# Designing a minibinder for a clostridial phosphoesterase

Target, a phosphoesterase from Clostridia (possibly a single domain): MKLLVVSDVHGDLDALERAVDAEADADAVIFLGDGLREAEDLQDMRPELKIYSVRGNCDYASFAPPDGLAAFGGVLFYYTHGNLYNVKNELDTLADAARARGADAALYGHTHCAGCEERSGVVLFNPGALSRVQGRGSYGVVMVENGAPRFEHRRV

Starting binder, 91 residues: MFFEELAEEIRQFAEEDSGGLTDYELFRELLKLIIAIIQEFAPNGGVKDSEEVEELVSKVAEEVRERFPQLSEESFQKLVSALRLVLEAFV

Backbone model:
Amino acid sequence: MKLLVVSDVHGDLDALERAVDAEADADAVIFLGDGLREAEDLQDMRPELKIYSVRGNCDYASFAPPDGLAAFGGVLFYYTHGNLYNVKNELDTLADAARARGADAALYGHTHCAGCEERSGVVLFNPGALSRVQGRGSYGVVMVENGAPRFEHRRV
Amino acid sequence: MFFEELAEEIRQFAEEDSGGLTDYELFRELLKLIIAIIQEFAPNGGVKDSEEVEELVSKVAEEVRERFPQLSEESFQKLVSALRLVLEAFV
């Protein structure tokens, strides 16, 4: 099972489309906020995609929830933009929230910094910012096999 | 959102009857199963009405009975009742 994980699109629909095309075999797209308009445009262009979205701090008037739980290949993912957990300064609050929900991994964005680390038995994964304004666009790929997730960062 | 309320109800259930698992292990395994079923049943939306709630509850109940045969009948019925109440609150 393969997940495309994207965050912080910030108007760069072209980068989003490139990531989707490069990872066309993904079973689902996890959208971590700050560009929900682009996620909606993507869904309209590609109605067959399974897109799981949360709103970020820049997503005005959005009906998307601030966080979510999803199960893929026997792995439970907590996903959120991260702005509600002060992720620019520390990750312990996010890790505690994910663990309290029984998650194996927390997917977050907001910092624009790609990363992968473990705290309290929860893998904390940030795909980086998809937007190319501050550098090369970054996104994540998660492969889930036999209940075990593997996390990778990729460039647009 | 209702997944947080669902998680809390399942956590409380697991603290009362883990059926040979630790409370945390039962909590996680039940939550994963229930969320996977909800994702399949209602992939793009919530539950529309009480008829859909009952259909989803029946599906979850069937899968829980198969995956966790060690649960007592009393514990199983408590879980089903809690699930129904949570889902009805979000119709």

## The site

The binder's first two helices lie across the target's strand residues L69, A70, A71 and L76, the helix end R99 to R101, and the loop carrying G102 and D104. Every structure and binding outcome here is computed, not measured. Each mutant is built on and compared with the best design so far, called the reference. Swaps are always in the binder.

## The target's G102 loop and neighbouring helix

Q: R28, in helix 2, hydrogen-bonds to the target's G102 backbone and forms a salt bridge with D104. What does R28K do?

A: Predicted affinity rises, and this mutant becomes the reference. Lysine keeps both bonds, while binder F3, A7 and I35 gain contacts and Y24 loses its own. The slimmer side chain may let the helices settle differently.

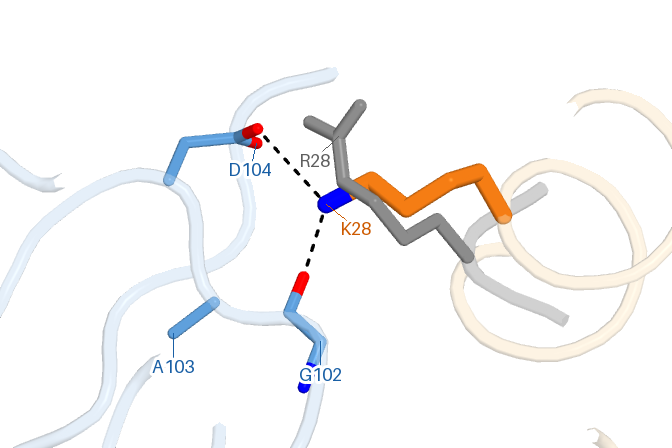
R28K beside target G102 and D104, with the old side chain gray, the new one orange and target residues blue. Here and below, any dashes link polar atoms that lie close in one sampled model; some don't hold up in repeat predictions, and the text doesn't count them.

Q: K28 holds those bonds, and K32 hydrogen-bonds to the target's G74 backbone. How does K28I+K32E fare?

A: The modelled interaction gets much weaker, with no reliable placement of the binder. Neither new side chain can donate those hydrogen bonds, and glutamate may repel target D104.

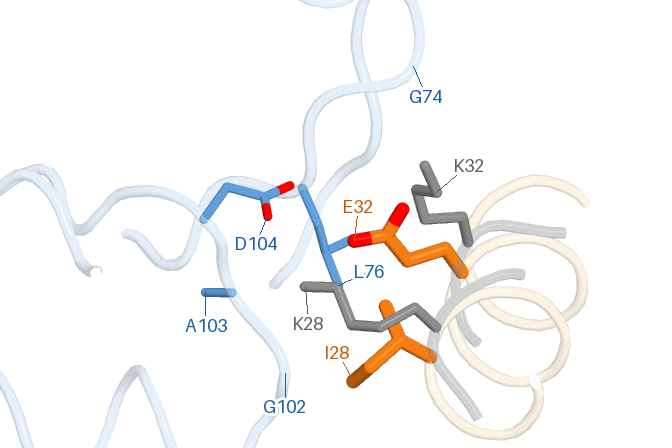
K28I+K32E overlaid on the reference pose, near target G74, G102 and D104.

Q: A7, in helix 1, rests against target R101, while V57, in helix 3, has no lasting target contact. What about A7T+V57A?

A: Predicted affinity holds about level, so the reference stays. T7 adds a hydrogen bond to the R101 backbone without evident benefit, and A57 remains off the interface.

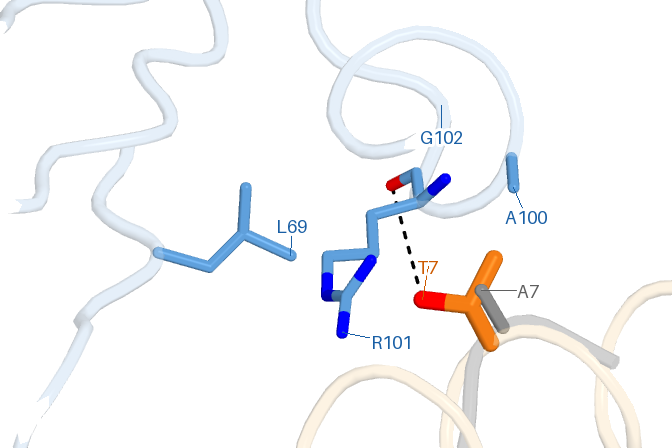
A7T beside target A100, R101 and G102.

## The target's strands and their edges

Q: F3, in helix 1, lies against target G68 and L69, and A36, in helix 2, grazes A71. What follows from F3W+A36V?

A: The modelled interaction strengthens, and both swaps are kept. W3 also reaches target D67 and R101, whereas V36 still only brushes A71. The broader ring is the likelier cause, though neither swap is tested alone.

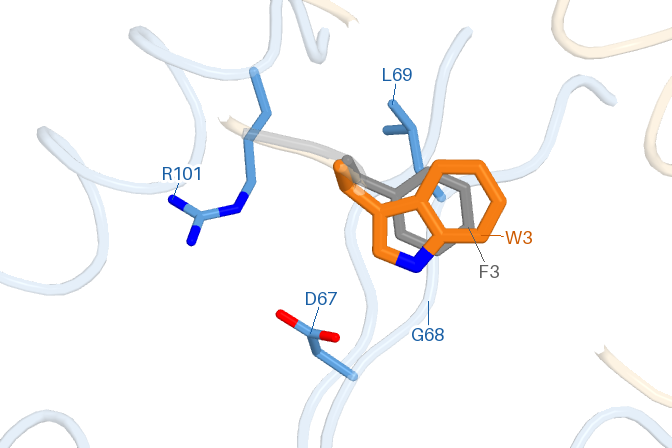
F3W beside target D67, G68, L69 and R101.

Q: M1, at the binder's tip, skims target P66, D67 and R101, and F27, in helix 2, covers G102. What does M1Y+F27N do?

A: Predicted affinity falls sharply, and the binder's position becomes uncertain. Losing the ring over the exposed glycine backbone is a plausible cause, but Y1 may contribute.

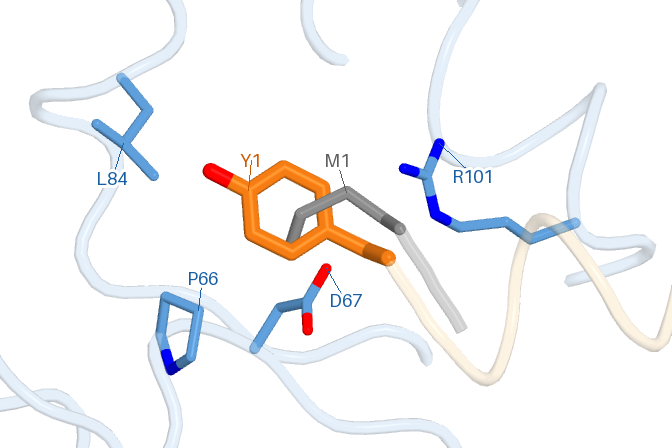
M1Y overlaid on the reference pose, near target P66, D67 and R101.

Q: In helix 2, L31 touches target L76 and G102, and I35 touches L69, A70 and L76. How does L31N+I35L compare?

A: The modelled interaction is far weaker. The binder shifts: N31 hydrogen-bonds to the target's R101 backbone, L35 loses A70, and K28 loses its bond to G102. A polar residue probably suits this nonpolar patch poorly, although leucine's shape may also matter.

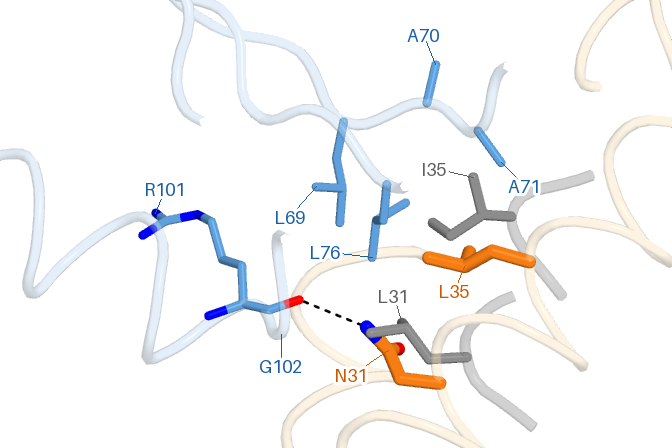
L31N+I35L near target L69, A70, L76 and R101.

Q: I35 sits against target L69, A70 and L76. What happens with I35V?

A: Predicted affinity goes up, making this the reference. Valine keeps the same partners, and binder K32 now leans on target G74. A smaller branched side chain may allow a closer fit.

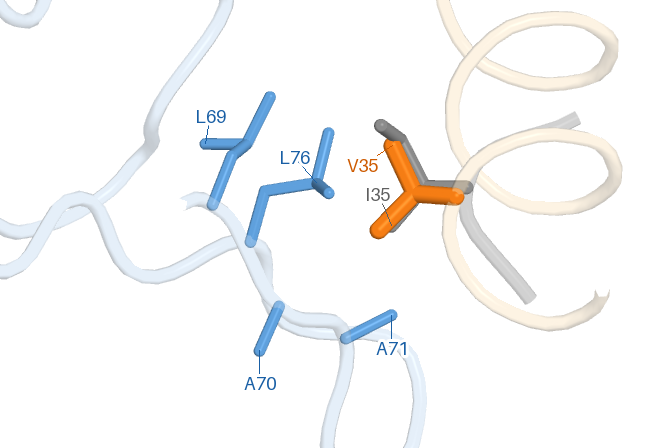
I35V beside target L69, A70 and L76.

Q: E8, in helix 1, makes no regular target contact, while Q39, in helix 2, touches target A70 and hydrogen-bonds to the A71 backbone. What about E8S+Q39H?

A: The modelled interaction gets stronger, and both swaps carry forward. H39 keeps A70, meets target Y52 and bonds to the L69 backbone instead. S8 stays clear of the target, so the ring looks responsible, though this is unproven.

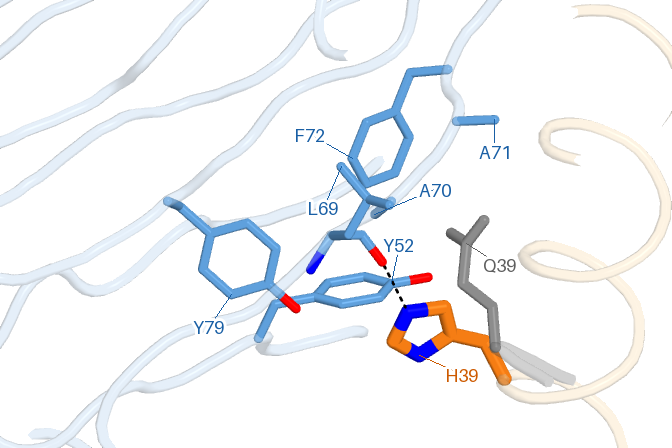
Q39H beside target Y52, L69, A70 and A71.

## The rim and the charged pairs

Q: Neither G19, in a binder loop, nor K78, in helix 4, consistently touches the target. What does G19A+K78E do?

A: Predicted affinity drops steeply. E78 grazes target A100, and binder R11 loses a hydrogen bond to the R99 backbone, among other small changes. The contacts do not explain so large an effect.

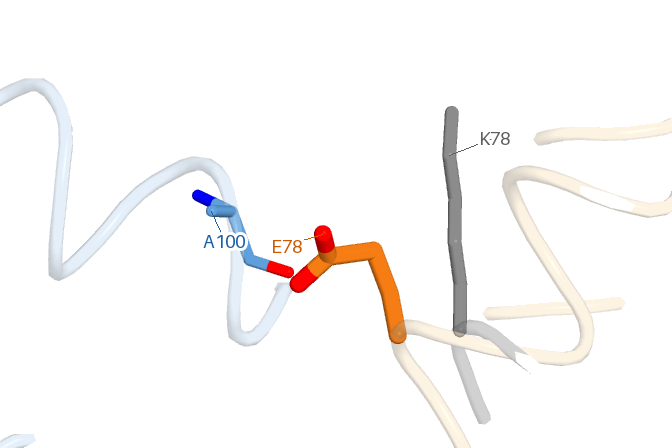
K78E near target A100, with the old binder overlaid on the new pose.

Q: E4, in helix 1, forms a salt bridge with target R101, and H39 contacts Y52, L69 and A70. How does E4Q+H39V fare?

A: A much weaker interaction is modelled, without a dependable pose. Glutamine lacks the charge and valine lacks a hydrogen-bonding side chain, so either could be responsible.

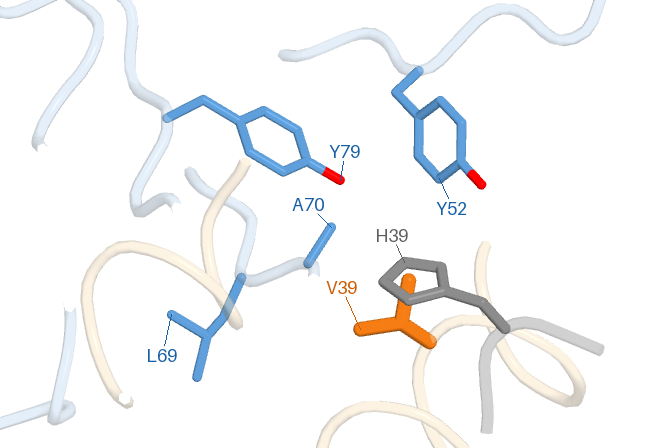
H39V overlaid on the reference pose, near target Y52, L69 and A70.

Q: F27 covers target G102, while K28 touches L76 and bonds to G102 and D104. What follows from F27Y+K28I?

A: Predicted affinity falls a long way, and no clear binding position emerges. Isoleucine cannot make the lysine's bonds, which may suffice as an explanation. The tyrosine's share is unknown.

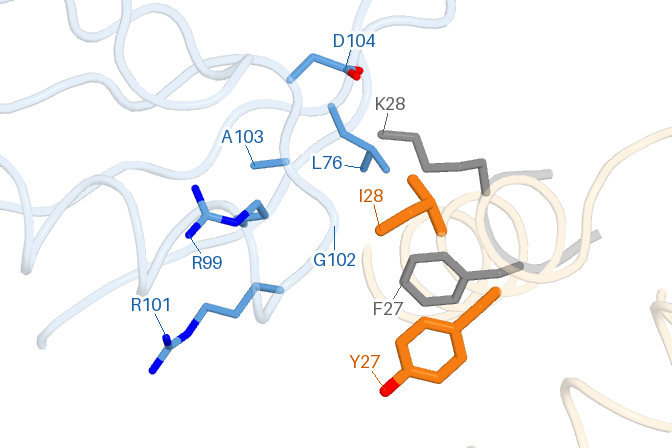
F27Y+K28I overlaid on the reference pose, near target L76, G102 and D104.

Q: K28 links to target G102 and D104, and V35 rests on L69 and A70. What about K28H+V35L?

A: The modelled interaction weakens greatly, leaving the pose in doubt. Histidine is shorter than lysine and mostly uncharged, so it probably cannot pair with D104. Leucine may also crowd the strand.

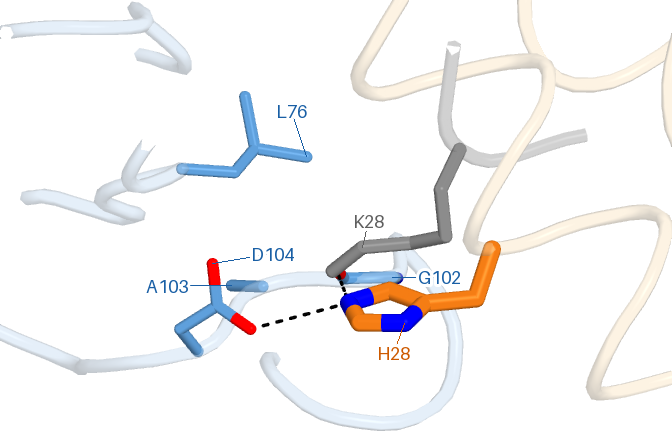
K28H near target L76, G102 and D104.

Q: E4 pairs with target R101. What does E4R do?

A: Predicted affinity is far lower. R4 still touches R101, but the salt bridge is gone, as are binder R11's bonds to the target's R99 and A100 backbone. Repulsion between the arginines probably unsettles helix 1.

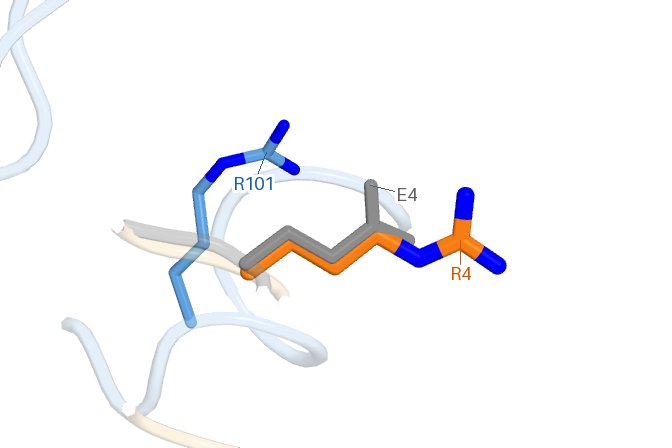
E4R beside target R101.

## The two contact helices

Q: H39 lies against target Y52 and A70 and bonds to the L69 backbone. How does H39K compare?

A: The modelled interaction becomes much weaker, and the binder cannot be placed with confidence. A long, charged side chain seems to suit this strand edge less than a compact ring or neutral amide.

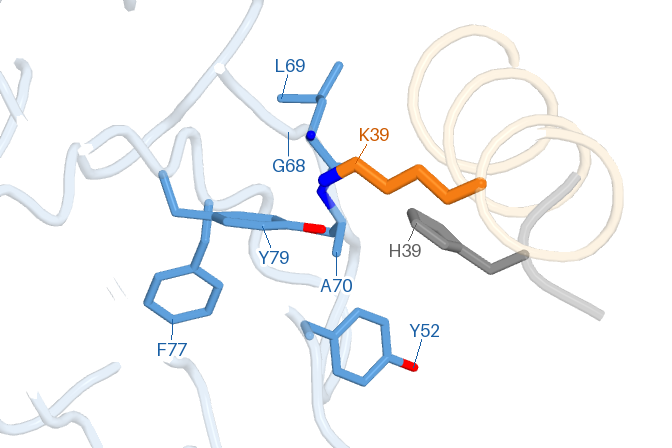
H39K overlaid on the reference pose, near target Y52, L69 and A70.

Q: E4 and A7 both touch target R101, with E4 making a salt bridge. What happens with E4D+A7Y?

A: Predicted affinity plunges, with no trustworthy pose. Aspartate may be too short for the bridge, or tyrosine too bulky for a space that accepts alanine and threonine.

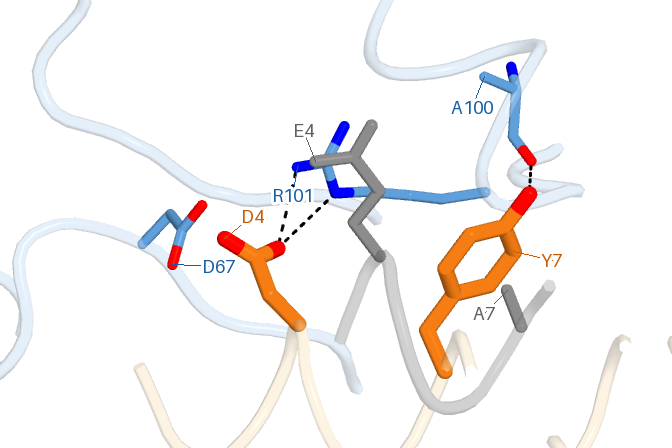
E4D+A7Y near target D67, A100 and R101.

Q: A7 touches target R101, while K32 lies along A71, G74 and L76 and bonds to the G74 backbone. What does A7G+K32L do?

A: The modelled interaction weakens. G7 loses R101, and L32 keeps G74 and L76 but loses A71 and the hydrogen bond. Either loss could matter, and glycine may loosen the helix.

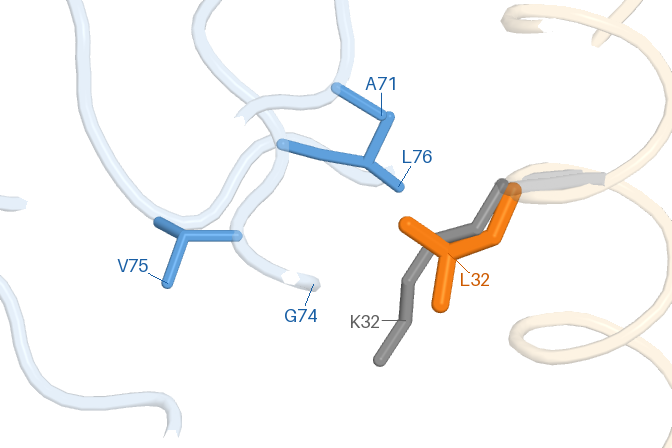
K32L beside target A71, G74 and L76.

Q: W3 spans target D67, G68 and L69, and F27 covers G102. What about W3M+F27Y?

A: Predicted affinity falls heavily, and the binder's placement is unresolved. Methionine lacks the broad ring, and tyrosine's hydroxyl may fit poorly, but their effects cannot be separated.

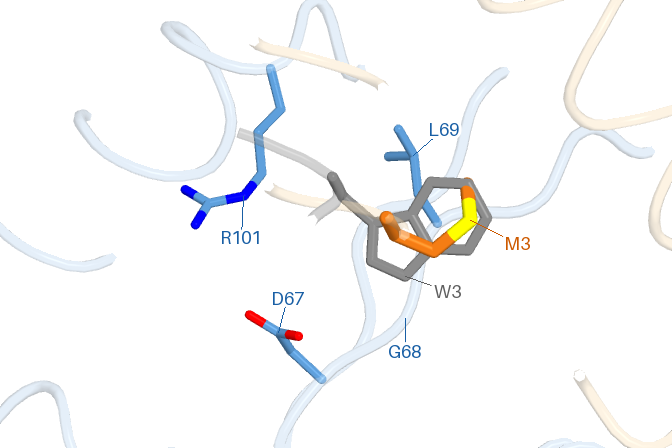
W3M near target D67, G68, L69 and R101.

## The assembled interface

The best design carries F3W+E8S+R28K+I35V+A36V+Q39H. Its predicted affinity is far above the starting binder's, and its interface is modelled with confidence.

Final binder: MFWEELASEIRQFAEEDSGGLTDYELFKELLKLIVVIIHEFAPNGGVKDSEEVEELVSKVAEEVRERFPQLSEESFQKLVSALRLVLEAFV

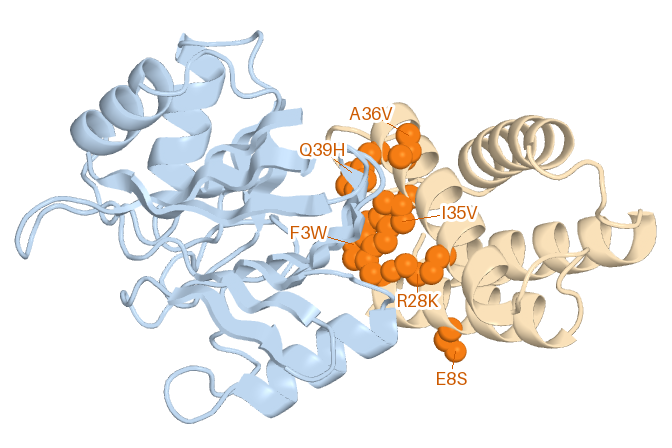
The final complex, with the target pale blue, the binder pale orange and side chains that differ from the start as orange spheres.

## What this target wants

The predictions favor matched charges: glutamate at binder position 4 for target R101, and lysine at 28 for D104 and the G102 backbone. Between them, they favor nonpolar L31 and compact V35 over target L69, A70 and L76. At the strand edges, rings do best, with tryptophan at 3 and histidine at 39, although each arrives with a second swap.

The favored design also keeps a small residue at 7, F27 over target G102, and R11 and K32 bonding to the target's backbone. Evidence for 7, 27, 31 and 32 comes only from paired swaps, and position 11 is never varied.

The clearest things to avoid, by these predictions, are arginine at 4 and lysine at 39. Paired swaps also caution against losing the positive charge at 28, making 31 polar, putting leucine at 35, and combining G19A with K78E.